# Substitutions in a nanobody designed against a NUDIX hydrolase

Target, a NUDIX hydrolase from Acetobacteraceae: MVNLDPPALPLVAALPYRLGRHGLEILLINSRATRGWSIPKGAPSDARHPHRTAEIEAFQQAGVRGAMSRKALGPYASAWRLPEGGEQSAEVEIFPLLVSNEAATWPEKPHCRRVWFPAQEAAGKVEEDALAQIIRDWLAERVDNGRGLTKQARGRGGSRHG

Starting nanobody, numbered sequentially along the chain: EVQLVESGGGLVQAGGFLRLSCELRGSTFSTYGMAWFRQAPGKEREFVAGMLYNGYYAEFVKGRFTISRDNAKSTVYLQMSSLKPEDTAIYFCARAGGAGFFYREEDIYYWGRGTQVTVSS

Predicted structure:
Amino acid sequence: MVNLDPPALPLVAALPYRLGRHGLEILLINSRATRGWSIPKGAPSDARHPHRTAEIEAFQQAGVRGAMSRKALGPYASAWRLPEGGEQSAEVEIFPLLVSNEAATWPEKPHCRRVWFPAQEAAGKVEEDALAQIIRDWLAERVDNGRGLTKQARGRGGSRHG
Amino acid sequence: EVQLVESGGGLVQAGGFLRLSCELRGSTFSTYGMAWFRQAPGKEREFVAGMLYNGYYAEFVKGRFTISRDNAKSTVYLQMSSLKPEDTAIYFCARAGGAGFFYREEDIYYWGRGTQVTVSS
């Protein structure tokens, strides 16, 4: 069967996070356009690397800056309805952003709310299940890396100690 | 401040051509869906065409209008051909709140002031 749907659009997003007093937190945004909690997304440009677009959109939509990862998470599929009843899909790459600065005013502030959530709670807040799963996987990798470092320290001798 | 500046409207005879332009100022451009809506006297404002990468068109203009954008100039265009008196309306440039949704008024965050198109028989 020939696929007649439009090809997926490439998008990039920032996943803003911080180390809060009670652990890792994730910043989500909410607007009429997102129709619920999500993360800042934008269309990539030939003029810049994808992570740079994500960094710019984090400021434009959420007013945050920091240390942007160059390594993407995902991609995940997002979709929306077309006027004719079909769907347009997007393939979204996500770049973690360790936030160090939160501006009091930013371009999309009149239309866009930002809120920090505990990281585990944030995965349950987002509207898109695929995004939620990427957040959960990312959080699990951070925990496993901590355990992996402990395993490496133990495993060289081939024996266990208490 | 985000602003949309339309131009290119005017009076034209049926069967004629017009090209509308709209420049976005005060915001990043390439990330957002851009759209044209129109409102005839006494009627509700209605979607005409929109795009992020590909054009999407209301059925009543399919084949006659072409939407395009120039990201370097932060400008969206509507090339109108085979104009009919029924196309007489104020045409509004619109920037969506995001990349994908741009065909309903509730998806639009910023509106231009509009430019009049009048098609005489």

Nothing was measured in a laboratory: every structure and outcome here was a computed prediction.

Variant 1. L52T in CDR2 and Y110I in CDR3 ranked far worse than the starting design, which remained the template. The binder's Leu52 had rested on target Ala43, while its Tyr110 had packed against and hydrogen-bonded to target His111. Threonine offers less nonpolar surface and isoleucine cannot make that bond, but the variant could not be placed reliably, so these explanations were only inferences.

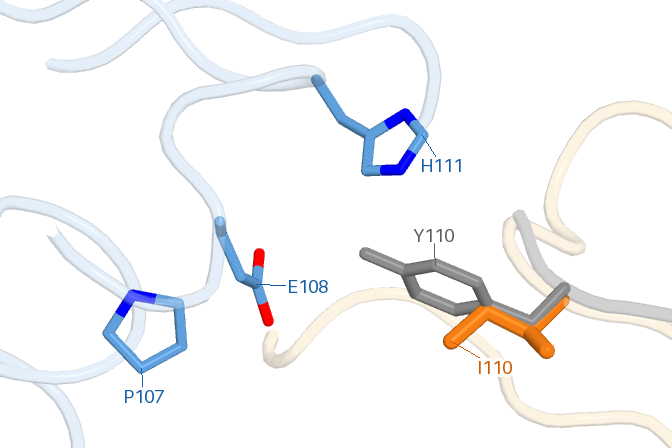
Y110I, with the old side chain in gray, the new one in orange, and target Pro107, Glu108 and His111 in blue. Each close-up shows one of several predicted models, with close polar atoms joined by dashes; only those that persist from model to model count as bonds in the text.

Variant 2. With T28L and T31V in CDR1, predicted affinity was much lower. In the template, Thr28 touched target Gln60, and Thr31 hydrogen-bonded to target Glu57 and the Ala43 backbone. No trustworthy complex emerged for the variant. Valine resembles threonine in shape but lacks its hydroxyl, making lost hydrogen bonding at position 31 a plausible cause.

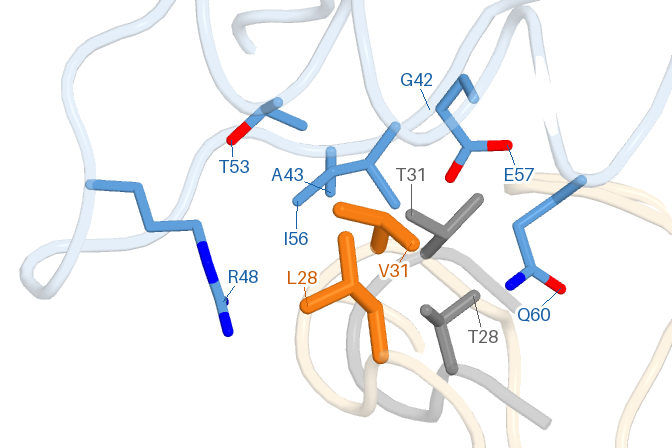
T31V and T28L near target Gly42, Ala43, Glu57 and Gln60.

Variant 3. The CDR3 substitutions G100R and Y110A were computed to be strongly unfavorable. The binder's Gly100 had hydrogen-bonded through its backbone to target Trp80, an arrangement that arginine might disturb, and alanine removed the ring and hydroxyl that had met target His111. The modelled placement was too uncertain to show which mattered.

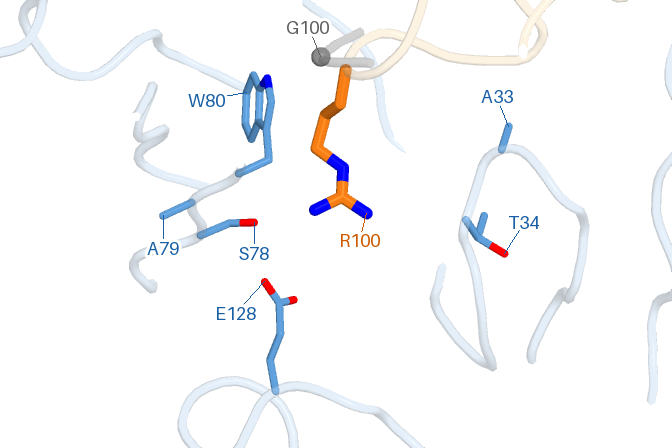
G100R beside target Ala33, Ala79 and Trp80.

Variant 4. T31S in CDR1 and Y56H in CDR2 improved the modelled interface, and both entered the template. The binder's Ser31 kept threonine's contacts with target Gly42, Ala43 and Glu57, suggesting that the methyl group was dispensable. Its His56 stayed against target Leu82, added Pro83, and hydrogen-bonded to Glu84 where tyrosine had bonded to Gln88. Histidine may suit that acidic neighbor, although neither substitution was tested alone.

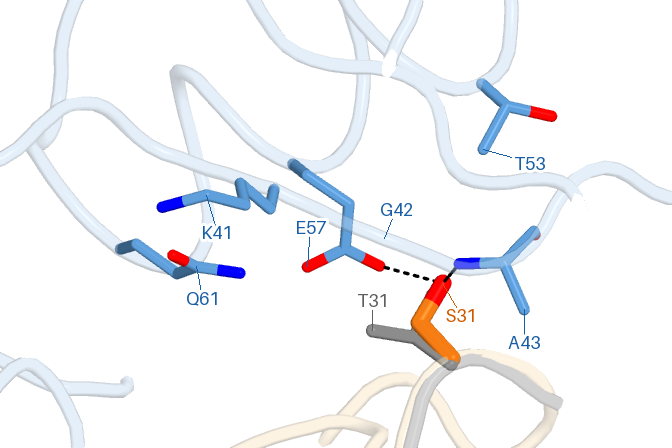
T31S among target Gly42, Ala43 and Glu57.

Variant 5. Carrying Y53F in CDR2 and F102N in CDR3, the nanobody was predicted to bind more tightly and became the template. Its Phe53 gave up tyrosine's hydrogen bond to the target Pro10 backbone, but kept Leu9 and Pro10 as packing partners and added Ala43, a nonpolar patch that plausibly suits a plain ring. Its Asn102 grazed target Ala33 and Trp80, whereas phenylalanine had made no lasting contact. Elsewhere, binder Ser30 gained a hydrogen bond to target Arg48, so the benefit had several possible sources.

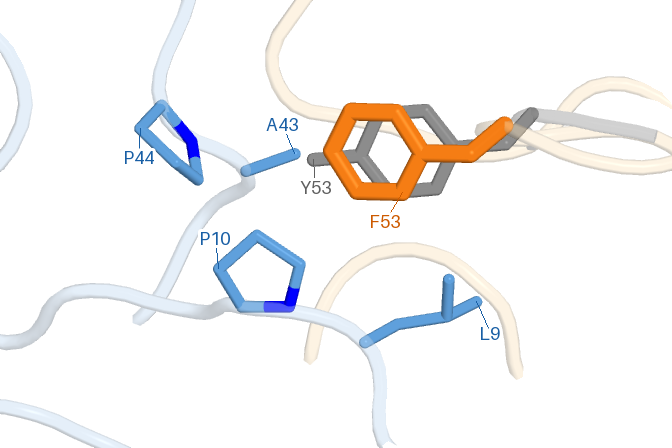
Y53F against target Leu9, Pro10, Ala43 and Pro44.

Variant 6. S31T in CDR1 with A99V in CDR3 ranked far worse. The binder's Thr31 still reached target Gly42, Ala43 and Glu57, though the bond to Ala43 no longer joined backbone to backbone. Its Val99 kept alanine's contacts with target Lys41 and Trp80 and added Leu11. However, binder Ser30 lost its bond to target Arg48, and binder Tyr32 and Leu52 lost their packing against target Glu57 and Ala43, respectively. Either branched side chain may have nudged the loops out of place.

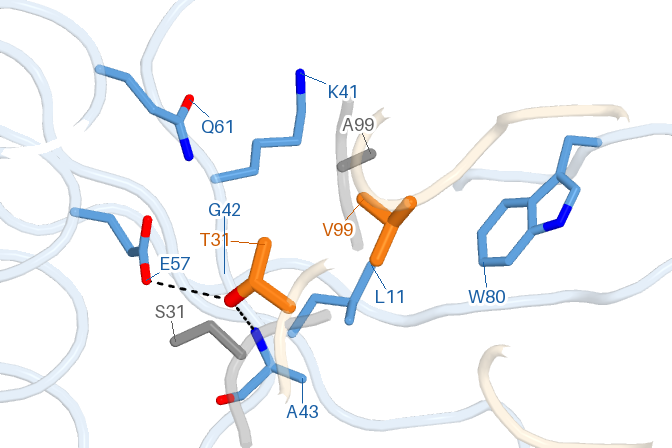
S31T and A99V with target Leu11, Lys41, Ala43, Glu57 and Trp80.

Variant 7. A58R in CDR2 and G97M in CDR3 lowered predicted affinity. Binder position 58, previously without a stable partner, now hydrogen-bonded to the target Pro83 backbone. The new Met97 lay against target Ser31, Ala33, Glu108 and Cys112, where glycine had only brushed Ala33. Bonds also shifted elsewhere, with binder Ser30 losing its link to target Arg48 and binder Tyr109 its link to the Ala33 backbone. This mix of gains and losses did not clearly explain the decline.

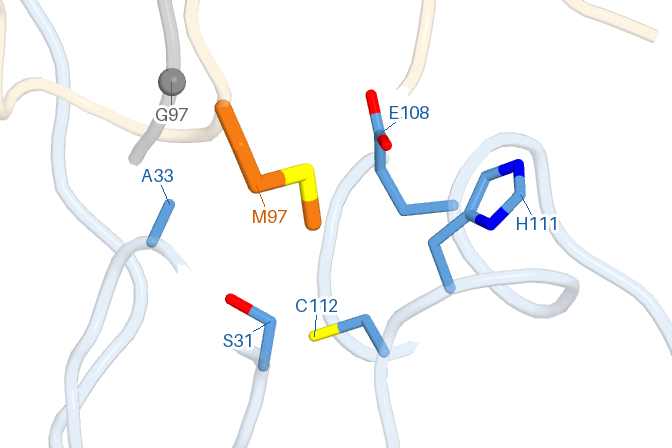
G97M amid target Ser31, Ala33, Glu108, His111 and Cys112.

Variant 8. With S31L in CDR1 and F101Y in CDR3, the modelled interface deteriorated sharply. The binder's Leu31 touched target Ile56 and Glu57 but made none of serine's hydrogen bonds, and its neighbors Thr28 and Tyr32 also lost their bonds to Glu57. Binder Tyr101 kept target Leu11 and Trp80 while trading Gln88 for Lys41. Stripping polar partners from the Glu57 carboxylate was a likely cost, though the tyrosine may have contributed.

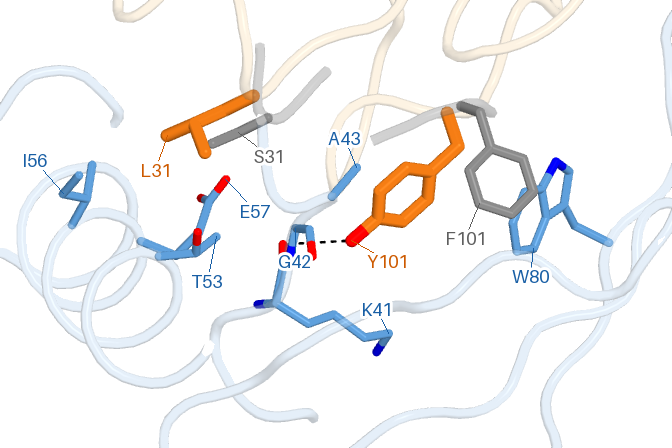
F101Y and S31L near target Lys41, Ile56, Glu57 and Trp80.

Variant 9. S30F and S31R, both in CDR1, gave a nanobody predicted to bind far more weakly. Its Phe30 leaned on target Arg48 without serine's hydrogen bond. Its Arg31 formed a salt bridge with target Glu57 and reached Gln60, but left Gly42 and Ala43, while binder Thr28 and Tyr32 again lost their bonds to Glu57. Complementary charge apparently could not make up for the disrupted network.

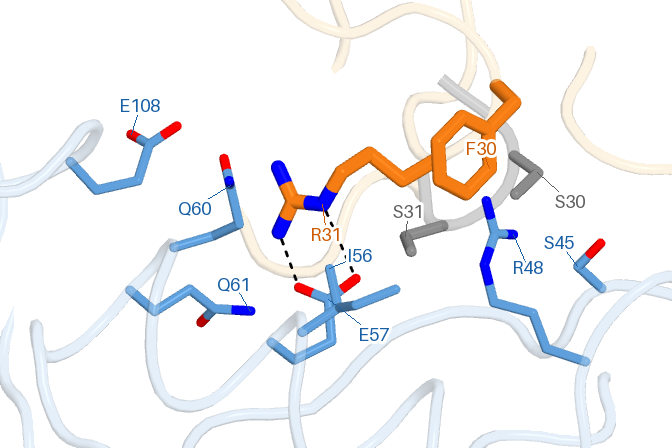
S31R and S30F facing target Arg48, Glu57 and Gln60.

Variant 10. S30Y in CDR1 and Y110Q in CDR3 ranked much worse. In the template, Ser30 hydrogen-bonded to target Arg48, and Tyr110 bonded to target Glu108 while lying against it and His111. The variant had no dependable modelled position, so crowding at binder position 30 and loss of the ring at 110 remained conjectures.

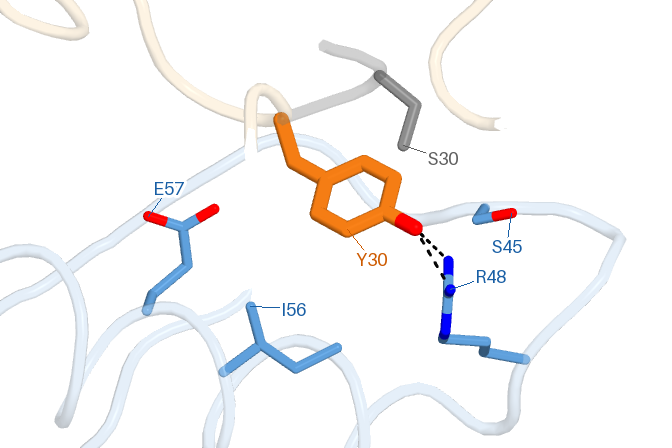
S30Y with target Ser45, Arg48, Ile56 and Glu57.

Variant 11. T28L in CDR1 and R104L in CDR3 were computed to be favorable, and both were carried forward. The binder's Leu28 exchanged threonine's hydrogen bond to target Glu57 for packing against Arg48 and Ile56. Its Arg104 had sat near target Arg81, another positive charge, whereas Leu104 settled against Pro83. Binder Asn102 also gained a hydrogen bond to the target Ala33 backbone and packing against Trp80. Relieved repulsion and added nonpolar contact could each have helped, and the result cast further suspicion on T31V in variant 2.

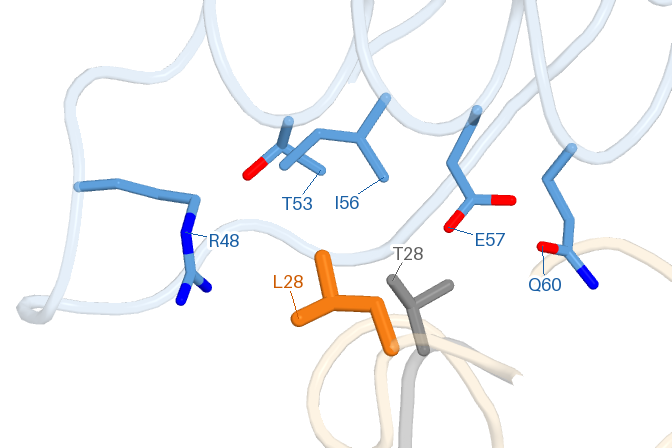
T28L beside target Arg48, Ile56, Glu57 and Gln60.

Variant 12. After L28Y in CDR1 and L104E in CDR3, predicted affinity was far lower. The binder's Tyr28 kept leucine's partners and added hydrogen bonds to target Arg48 and Gln60, but binder Ser30 lost its own bond to Arg48. The new Glu104 left target Pro83 and only skimmed Arg81, forming no salt bridge. Competition for Arg48 or the lost proline contact may have outweighed the additions.

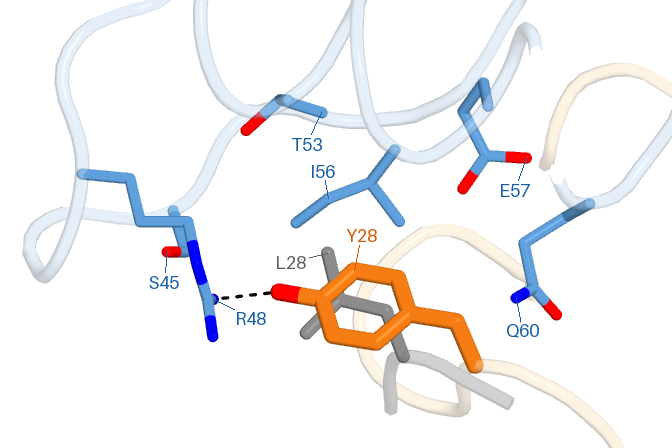
L28Y among target Arg48, Ile56 and Gln60.

Variant 13. L28T in CDR1 and F53V in CDR2 ranked worse than the template. The restored Thr28 regained its bond to target Glu57 and touched Gln60, but left Arg48 and Ile56, and binder Ser30 lost its Arg48 bond. The binder's Val53 reached only target Leu9, probably being too short to cover Pro10 and Ala43 as phenylalanine had.

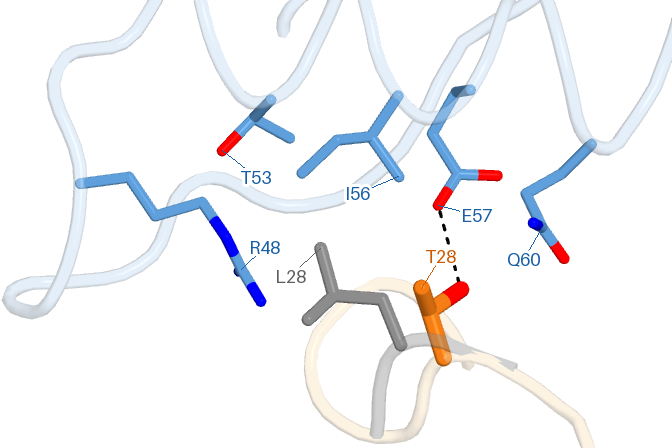
L28T near target Arg48, Ile56, Glu57 and Gln60.

Variant 14. The CDR1 pair L28F and S31A made the modelled interface deteriorate greatly. The binder's Phe28 kept target Arg48 and Ile56 and added Gln60. Its Ala31 preserved the backbone bond to target Ala43 but lost Gly42 and Glu57. The missing hydroxyl was the more visible defect, although a cost from the larger ring could not be excluded.

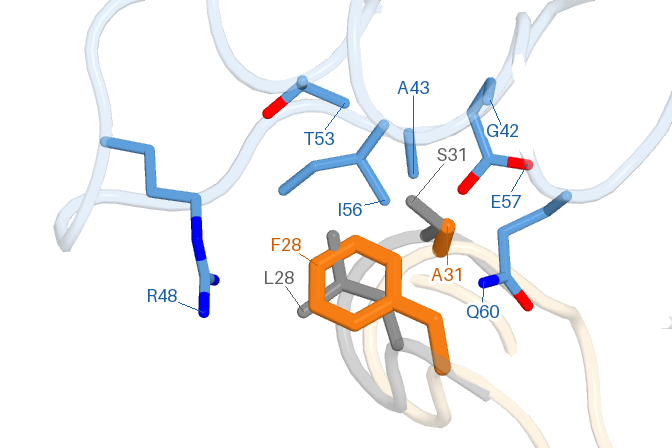
L28F and S31A with target Gly42, Ala43, Arg48, Ile56 and Glu57.

Variant 15. G26T in CDR1 and R95H in CDR3 were computed to be highly unfavorable. The binder's Gly26 had made only glancing contact with target Gln60, whereas its Arg95 had formed a salt bridge with target Glu108. Neither replacement held a steady contact, and histidine is probably too short and too rarely charged to sustain that bridge. CDR1 loosened too, with Ser31 losing its backbone bond to target Ala43, so either substitution could have been responsible.

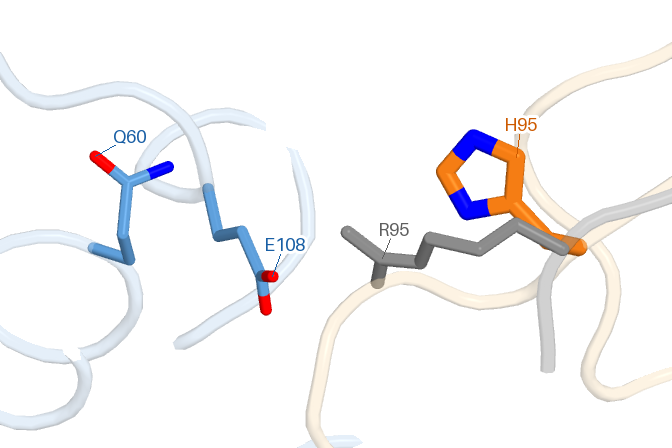
R95H with target Gln60 and Glu108.

The best design overall was variant 11, which combined T28L, T31S, Y53F, Y56H, F102N and R104L. It ranked far better than the start, and its interface was predicted with confidence.

Final sequence: EVQLVESGGGLVQAGGFLRLSCELRGSLFSSYGMAWFRQAPGKEREFVAGMLFNGHYAEFVKGRFTISRDNAKSTVYLQMSSLKPEDTAIYFCARAGGAGFNYLEEDIYYWGRGTQVTVSS

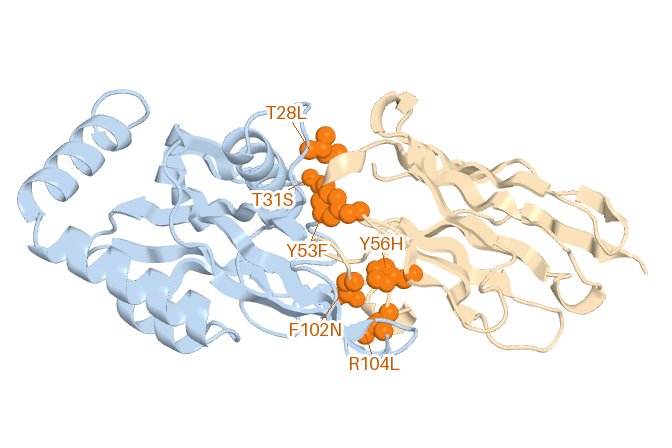
The whole final complex, with the target in pale blue, the binder in pale orange, and side chains that differ from the start as orange spheres.

Against this target, the predictions favored small hydroxyl side chains in CDR1: Ser30 facing target Arg48, and Ser31 fitted against target Gly42, Ala43 and Glu57. They favored nonpolar residues on nonpolar surfaces, with binder Leu28 at target Ile56, Phe53 over target Leu9 and Pro10, and Leu104 on target Pro83. Polar groups suited binder position 56, near target Glu84, and position 102, near the target Ala33 backbone.

CDR3 carried much of the remaining modelled interface. Its Arg95 paired with target Glu108, its Glu106 and Asp107 with target Arg35, its Phe101 with target Trp80, and its Tyr109 and Tyr110 with target His111.

The predictions disfavored variants with bulk at binder positions 30 or 31, no hydroxyl at 31, an aromatic ring at 28, a charge at 104, or a replacement for Arg95 or Tyr110. Because substitutions came in pairs, each preference was an inference, but added contacts repeatedly failed to pay when the hydrogen bonds of binder Ser30 or Ser31 were lost.